Designing a binder against UPF0102 protein GXX51_04460

The target is UPF0102 protein GXX51_04460, a bacterial protein; the stretch modelled may be a single domain of it.

Target sequence: MTASSKNLGAQGEELAARYLSACGYVILERNYRSPGGEIDIIAQDGAATCFIEVKTRRSLAYGQPGEHITREKRRRIIRSAISYLSKRGAAAATRACRFDVVYVIFDGATPGDEPRIELVRNAFTL

The binder is a minibinder of 69 residues.

Starting sequence: METVKIVAVLLNEDGTRIVILMEDEDGQMFYLIIENPTEEQKELVRRREYRELLRRVGIDAEGVELVLD

The predicted pose of the binder on its target:
Amino acid sequence: MTASSKNLGAQGEELAARYLSACGYVILERNYRSPGGEIDIIAQDGAATCFIEVKTRRSLAYGQPGEHITREKRRRIIRSAISYLSKRGAAAATRACRFDVVYVIFDGATPGDEPRIELVRNAFTL
Amino acid sequence: METVKIVAVLLNEDGTRIVILMEDEDGQMFYLIIENPTEEQKELVRRREYRELLRRVGIDAEGVELVLD
Repeated sequence: MTASSKNLGAQGEELAARYLSACGYVILERNYRSPGGEIDIIAQDGAATCFIEVKTRRSLAYGQPGEHITREKRRRIIRSAISYLSKRGAAAATRACRFDVVYVIFDGATPGDEPRIELVRNAFTL
Repeated sequence: METVKIVAVLLNEDGTRIVILMEDEDGQMFYLIIENPTEEQKELVRRREYRELLRRVGIDAEGVELVLD
């Protein structure tokens, strides 16, 4: 596996995980795979179990990365999340969960080509 | 009691867990796991009687808006 885009995605995910930890998230799992799809990061943010998509961009078109979560992408993420939850230990009461997106943007706008990181909490309600 | 909608329900392959994913009117999501469900509970899932399943565990769901088929 030698593709540059693969290395960028791996760098973006690692940066996202560190950013989330600095925000107080506790990383539970990375690169969760299920028959219905994948979840990049699963983490706890306070009482909420968060299912997190990482979007890495090297954008020359400044502005908004794809802000839309397509209906089909939402469906795949939910299928993977419920699969993950089905494999956890007992939950005696209802638990909060949330779907977040982290954008990691390498657009050259910062000195030293540092990426910009943007966390969007509860991204499915946008 | 008209504050939640059922988004997805999964009875796992070995029948040991039912996972119910829900959304309230503010868009907050939450889940419930029923461990070692009774045969009656599993039958309610198979018949897609999700509101009755939740009612029996003390949750009165407003409706069902399944994202998953």

Every structure here is a model, and every verdict on binding rests on a predicted score for the interface, not on an experiment.

The starting design lays three strands against a target surface made of a helix (Ile78 to Arg88), the loop after it (Gly89 to Thr94) and a strand (Arg95 to Phe99). On the binder, Leu10 and Val19 pack on the helix around Ile82, and the Arg17 side chain hydrogen-bonds to the backbone of Ser86 and Arg88. Glu23 forms a salt bridge with target Arg74. Binder strand 3 pairs with the target strand through backbone hydrogen bonds from Met29 to Cys97 and from Tyr31 to Arg95. Phe30 packs on Arg95 and Ala96, Leu32 on Ala93 and Thr94, and the Glu35 side chain reaches the backbone of Ala90. Near the binder's C-terminus, Val67 and Leu68 lie against target Arg75 and Ile78.

1. The first variant combines L10Y, R17F, M29L and Y31L. In the parent sequence, Leu10 packs on Ile82, Arg17 bonds to the helix end, Met29 packs on Cys97 and Phe99, and Tyr31 packs on Leu85, Arg95 and Cys97. Modelled in complex with the target, the variant is seemingly a much weaker binder. The model gives no trustworthy placement, so new contacts can't be read and the blame can't be divided among the four mutations.

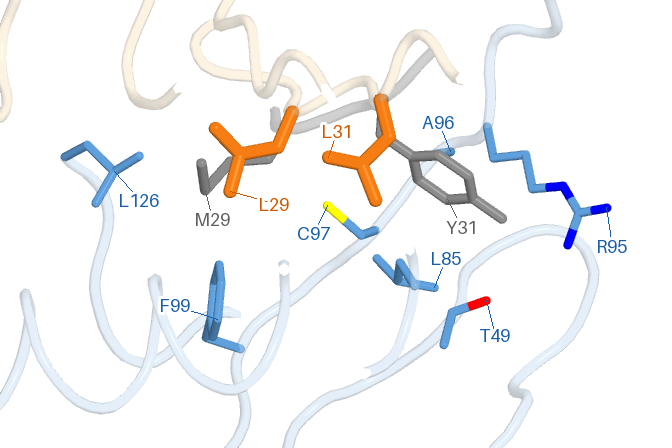
Close-up of Y31L and M29L beside target residues Leu85, Arg95, Cys97 and Phe99, with the old side chains in gray, the new ones in orange and the target in blue. Each close-up shows one of several predicted models, with close polar atoms joined by dashes; the text follows the consensus of the predictions, so the two can differ.

2. Y31Q alone changes the tyrosine in the middle of strand 3, which packs on Leu85, Arg95 and Cys97 and pairs with Arg95 through its backbone. Should Y31Q be adopted, the target is predicted to be held far more weakly. Gln31 keeps all of those contacts in the model, but Arg17 loses its bond to Arg88 and Val67 no longer packs on Arg75 or Ile78. Losing the aromatic ring is a plausible cause, though the contacts at position 31 don't show it.

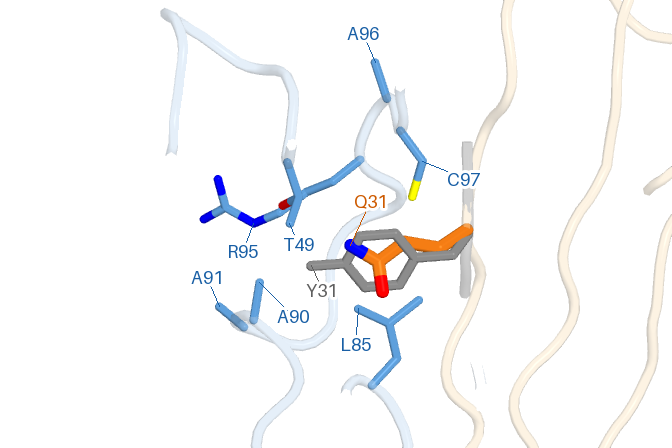
Close-up of Y31Q with target residues Leu85, Ala90, Arg95 and Cys97.

3. L21H falls on strand 2, where Leu21 lies only lightly against Ile78, Ile82 and Cys97. The binder with L21H is expected to bind the target far less avidly than the parent sequence. The variant has no reliable pose of its own. Histidine is more polar than leucine, which probably suits these largely nonpolar neighbors poorly.

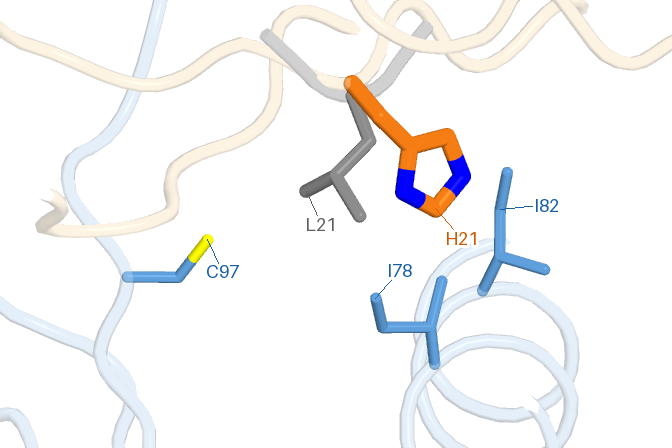
Close-up of L21H, laid onto the earlier design's pose, near target residues Ile78, Ile82 and Cys97.

4. R17L replaces the strand 2 arginine whose side chain hydrogen-bonds to the backbone of Ser86 and Arg88. The predicted affinity class for R17L is compromised, a plain loss rather than a collapse. Leu17 still packs on Ser86, but leucine has no polar group with which to replace the hydrogen bonds, and that is the likely reason.

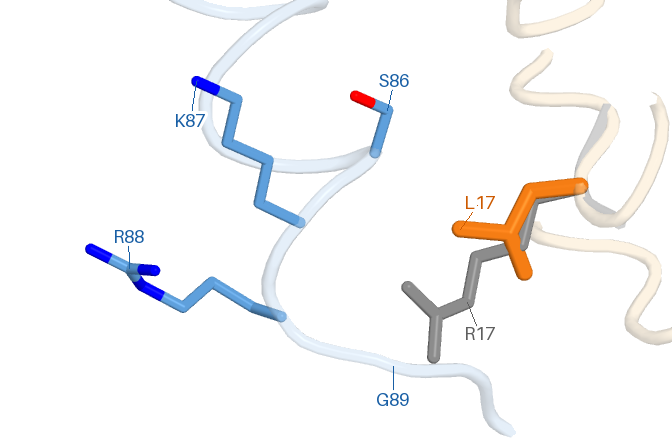
Close-up of R17L with target residues Ser86, Lys87, Arg88 and Gly89.

5. The next variant carries A8L, R17S, Y31A and E35N. Ala8 only grazes Ile78 and Ile82, Arg17 and Tyr31 hold the contacts already described, and the Glu35 side chain bonds to the backbone of Ala90. Relative to the parent sequence, this set is predicted to make the interaction much weaker. No dependable pose emerges, so the separate effects stay unknown. Two of the mutations, R17S and Y31A, trade large contact residues for small ones, which may contribute.

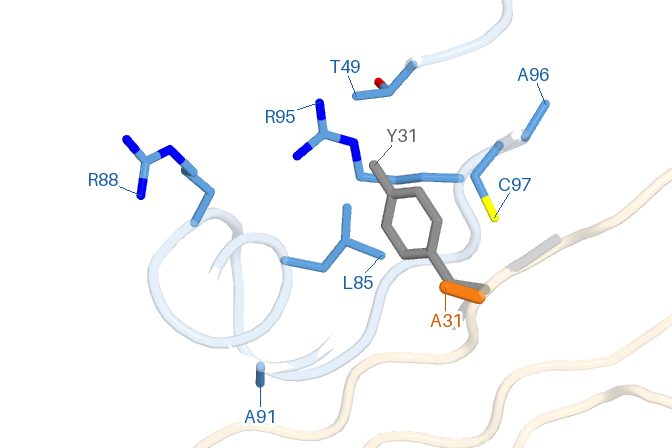
Close-up of Y31A with target residues Leu85, Arg95, Ala96 and Cys97.

6. R17F, Y31W, L32F and E35N come together next. Arg17 and Glu35 supply side-chain hydrogen bonds to the target backbone, Tyr31 packs at the center, and Leu32 packs on Ala93 and Thr94. In simulations of the complex, this variant is predicted to bind far less favorably than the parent sequence. Its placement can't be trusted, so whether the added aromatic bulk or the lost polar groups matter more is left open.

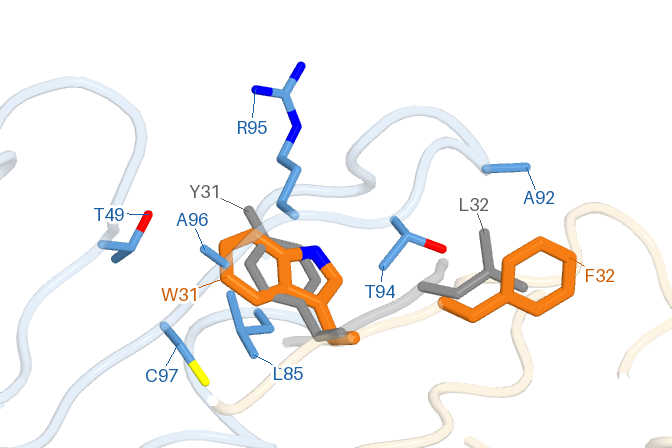
Close-up of Y31W and L32F with target residues Leu85, Thr94, Arg95 and Cys97.

7. L21A returns to Leu21 and its light contacts with Ile78, Ile82 and Cys97. Modelled with the target, the variant is seemingly a much weaker binder. No confident arrangement is available for Ala21. Alanine is nonpolar but much smaller than leucine, so lost bulk is a reasonable inference.

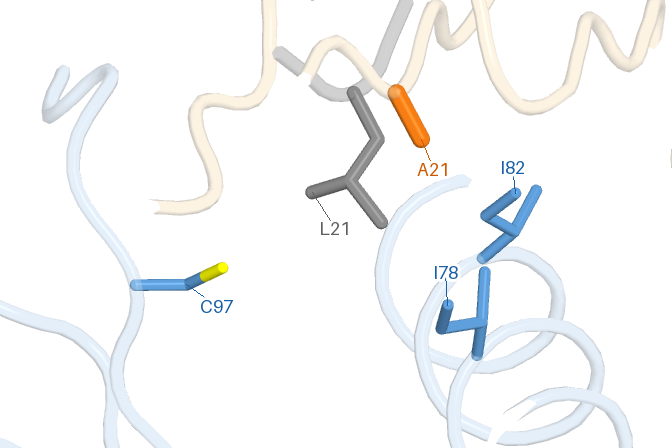
Close-up of L21A with target residues Ile78, Ile82 and Cys97.

8. V19M lengthens a strand 2 side chain that packs on Ile82, Leu85 and Ser86. Should V19M be adopted, the target is predicted to be held far more weakly. Met19 keeps Ile82 and Leu85 but leaves Ser86, while Arg17 loses its bond to Arg88 and Leu32 its packing on Ala93. The longer side chain may fit poorly here and disturb its neighbors.

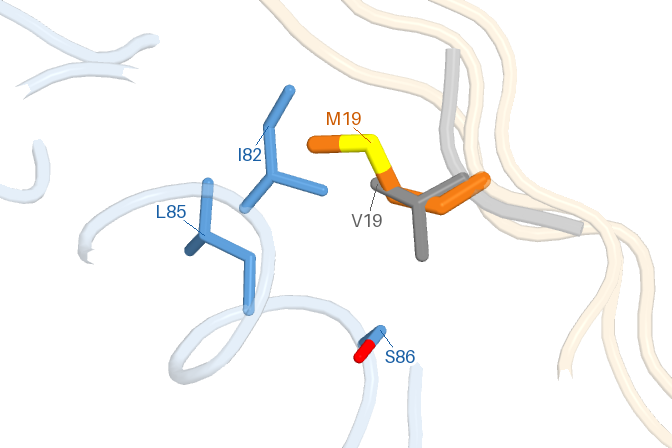
Close-up of V19M with target residues Ile82, Leu85 and Ser86.

9. Y31P puts proline in place of the central tyrosine, with its packing on Leu85, Arg95 and Cys97 and its backbone pairing to Arg95. The binder with Y31P is expected to bind about as avidly as the parent sequence, so the mutation is not carried forward. Pro31 packs on Leu85 and Cys97 but loses Arg95 altogether. Leu32 also leaves Ala93 and Thr94, while Leu21 gains Cys97 and Phe99. Those gains may offset the losses, but the contacts don't settle it.

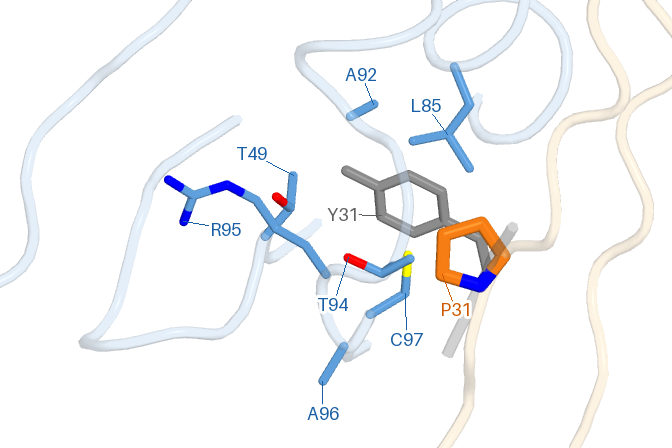
Close-up of Y31P with target residues Leu85, Arg95, Ala96 and Cys97.

10. L10E places an acidic residue on strand 1, where Leu10 packs on Ile82. The predicted affinity class for L10E is improved, and the mutation joins the parent sequence. Glu10 still packs on Ile82. Elsewhere, Arg17 switches its bond from Arg88 to Gly89, and Tyr31 gains packing on Gly89 and a side-chain hydrogen bond to the backbone of Ala90. Negative charge may suit a stretch of target that includes Lys87 and Arg88, though no salt bridge is modelled.

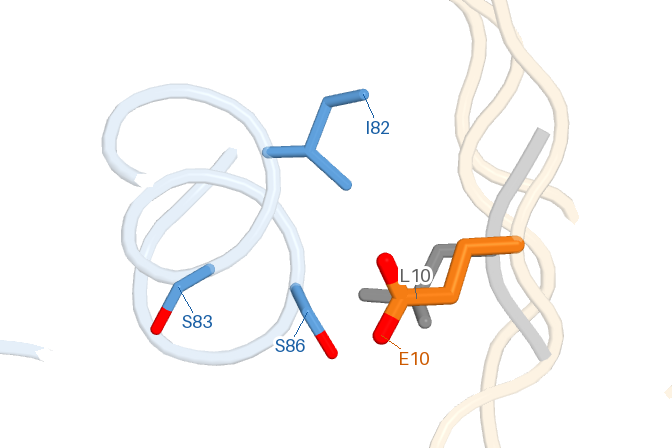
Close-up of L10E with target residues Ile82, Ser83 and Ser86.

11. On the Glu10 parent, V19F, G27N, M29V and F30D are made together. Val19 packs on the helix, Gly27 scarcely meets Asn122, Met29 packs on Cys97 and Phe99, and Phe30 packs on Arg95 and Ala96. Relative to the parent sequence, the set is predicted to make the interaction much weaker. With no reliable pose, the cause can't be assigned to any one of them.

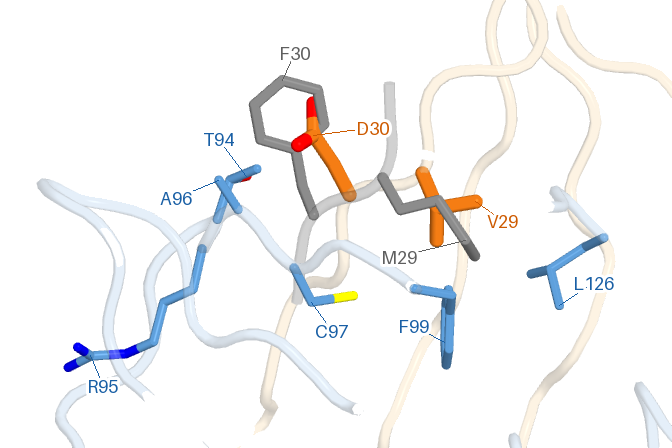
Close-up of M29V and F30D with target residues Arg95, Ala96, Cys97 and Phe99.

12. R17K, L21I, E23I and L32A follow. Arg17 now bonds to the backbone of Gly89, Leu21 lightly meets Ile78 and Cys97, Glu23 pairs with Arg74, and Leu32 packs on Ala93 and Thr94. In simulations of the complex, this variant is predicted to bind far less favorably than the parent sequence. Lys17 bonds to Ser86 instead, Ile21 packs on Ile82, Ile23 on Leu126, and Ala32 has no steady contact. Tyr31 also loses Gly89 and Ala90. The lost salt bridge and the smaller residue at 32 may both count, but the mutations can't be separated.

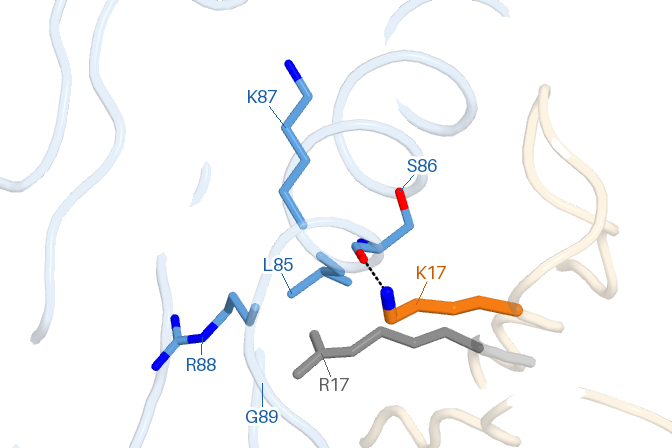
Close-up of R17K with target residues Ser86, Lys87, Arg88 and Gly89.

13. Y31H, L32V, R51P and A61P join two interface mutations to two away from the target. Tyr31 packs on Leu85, Gly89, Arg95 and Cys97 and bonds to Ala90; Leu32 packs on Ala93 and Thr94; Arg51, in a helix, and Ala61, in a loop, have no steady target contact. Modelled with the target, the variant is seemingly a much weaker binder. The pose is unreliable. Proline often disrupts helices, so R51P may harm the fold itself, but nothing here isolates it.

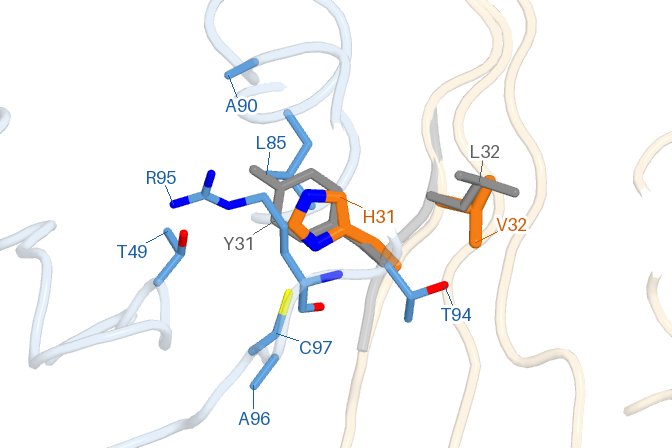
Close-up of Y31H and L32V with target residues Leu85, Ala90, Thr94 and Arg95.

14. E10A, F30L, L32Q and I33M are tested together. Glu10 packs on Ile82, Phe30 on Arg95 and Ala96, Leu32 on Ala93 and Thr94, and Ile33 on Gly89 and Ala91. Should the set be adopted, the target is predicted to be held more weakly. Ala10 keeps Ile82, Leu30 meets Thr94 and Ala96, Gln32 hydrogen-bonds to Thr94, and Met33 shifts to Leu85, Ser86 and Ala90. Arg17 loses its bond to Gly89, and Tyr31 its bond to Ala90. Those lost polar contacts may outweigh the new ones.

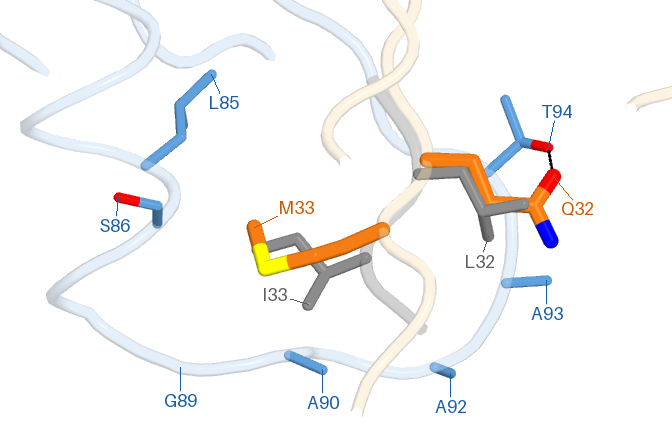
Close-up of I33M and L32Q with target residues Leu85, Ser86, Ala90 and Thr94.

15. D14E, V19A, I33V and G63N come next. Val19 packs on Ile82, Leu85 and Ser86, and Ile33 on Gly89 and Ala91, while Asp14 and Gly63 have no steady target contact. The binder with these mutations is expected to bind more avidly than the parent sequence, and all four are kept. Ala19 holds the same three residues, and Val33 adds Ala90. Val7 gains Ile78, Ala8 gains Ile82 and Glu10 gains Ser86, although Val67 loses Arg75. Smaller side chains at 19 and 33 may allow a closer fit, but the four share the credit.

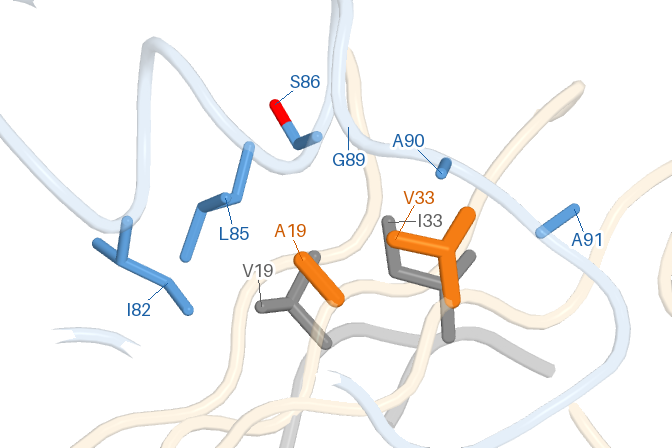
Close-up of I33V and V19A with target residues Ile82, Leu85, Ser86 and Ala90.

16. I20L changes a strand 2 residue that only brushes Ile82. The predicted affinity class for I20L is essentially unaltered, and the parent sequence stands. Leu20 touches Ile82 just as lightly. The two side chains are similar in size and equally nonpolar, which fits the result.

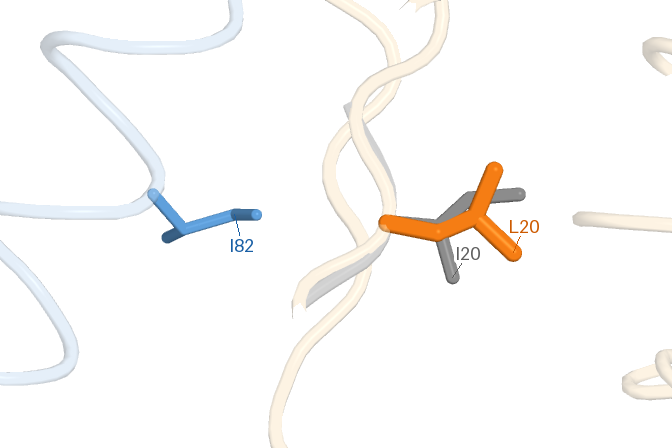
Close-up of I20L with target residue Ile82.

17. F30D is now tried alone. In this parent, Phe30 packs on Thr94. Relative to the parent sequence, F30D is predicted to make the interaction weaker. Asp30 packs on Arg95, and Leu68 gains Arg75 and Arg79. Opposite charges at 30 and 95 might be expected to help, yet no salt bridge is modelled, and the loss of the large aromatic side chain probably costs more.

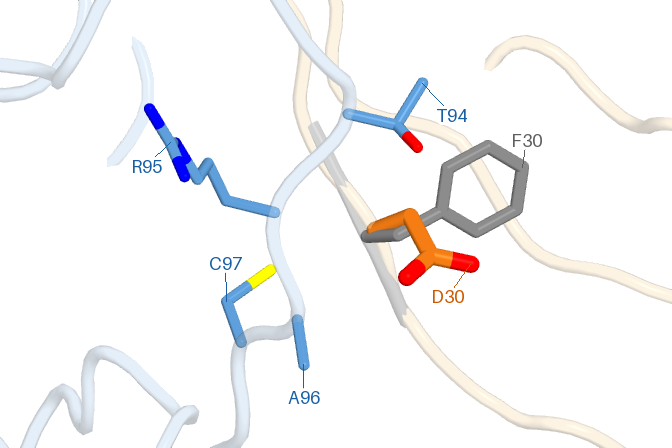
Close-up of F30D with target residues Thr94, Arg95, Ala96 and Cys97.

18. I20L returns with L21I, V67L and L68M. Ile20 and Leu21 make only light contacts, Leu21's reaching Ile78, Ile82, Leu85, Cys97 and Phe99, and Val67 and Leu68 have no steady contact in this parent. In simulations of the complex, the variant is predicted to bind more favorably than the parent sequence, and all four mutations are carried forward. Ile21 packs firmly on Ala81, Ile82 and Leu85, Leu67 and Met68 graze Leu126, and Met29 gains Phe99 and Thr125. The firmer nonpolar packing at 21 is a likely contributor, though not an isolated one.

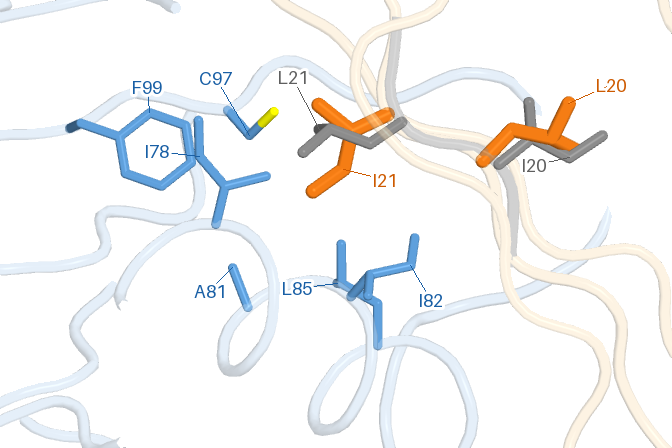
Close-up of L21I and I20L with target residues Ala81, Ile82, Leu85 and Cys97.

19. A8I, Y31K, L32Y and E35Q are made on that new parent. Ala8 packs on Ile82, Tyr31 on Leu85, Gly89, Arg95 and Cys97 with its bond to Ala90, Leu32 on Ala93 and Thr94, and Glu35 on Ala91. Modelled with the target, the variant is seemingly a much weaker binder. It has no trustworthy pose. Y31K sets a positive charge near Arg95, which may repel it, but three other mutations come with it.

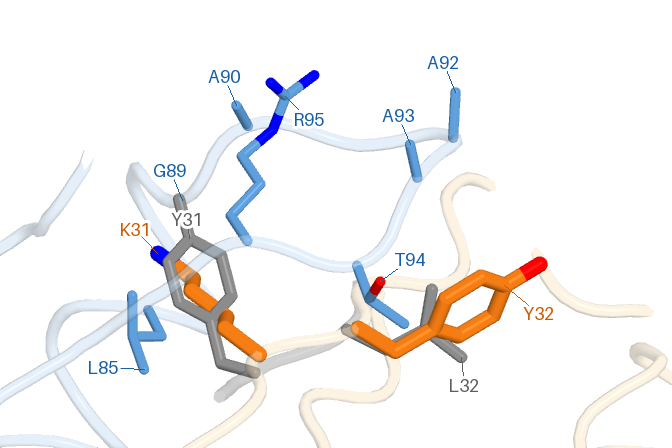
Close-up of Y31K and L32Y, laid onto the earlier design's pose, with target residues Gly89, Ala90, Thr94 and Arg95.

The best design is therefore the variant from paragraph 18, which carries L10E, D14E, V19A, I20L, L21I, I33V, G63N, V67L and L68M. It is predicted to bind far better than the starting design, with a confidently modelled interface.

Final sequence: METVKIVAVELNEEGTRIALIMEDEDGQMFYLVIENPTEEQKELVRRREYRELLRRVGIDAENVELLMD

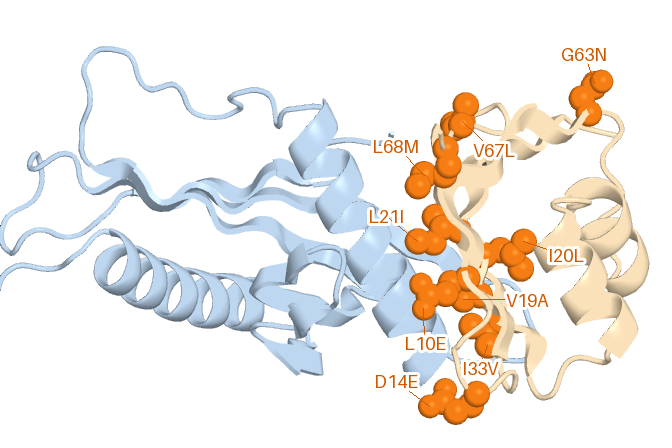
The whole final complex, with the target in pale blue, the binder in pale orange and the side chains that differ from the start as orange spheres.

What this target wants from a binder, as far as the predictions go, is a snug nonpolar face with polar groups at chosen points. Against the helix, position 21 favors a branched nonpolar residue: alanine and histidine each cost a great deal alone, while isoleucine appears in one losing set and one winning set. Position 19 seems to favor a small residue, since methionine alone is strongly disfavored and alanine belongs to a winning set. Glutamate at 10 is favored on its own evidence.

At the helix end and the loop, Arg17 is best kept. Leucine there is worse alone, and phenylalanine, serine and lysine appear only in losing sets. Valine at 33 belongs to a winning set, and Leu32 and Glu35 have only been changed within losing ones, so keeping both is prudent rather than proven.

Along the target strand, Phe30 should stay large and aromatic, as aspartate is worse alone. Tyr31 is the safest choice at its position: glutamine is strongly disfavored, yet proline came out about even in the original background, so the rule has an exception. Met29 has been replaced only in losing sets. The predictions favor avoiding polar residues at 21, extra length at 19 and the loss of arginine at 17.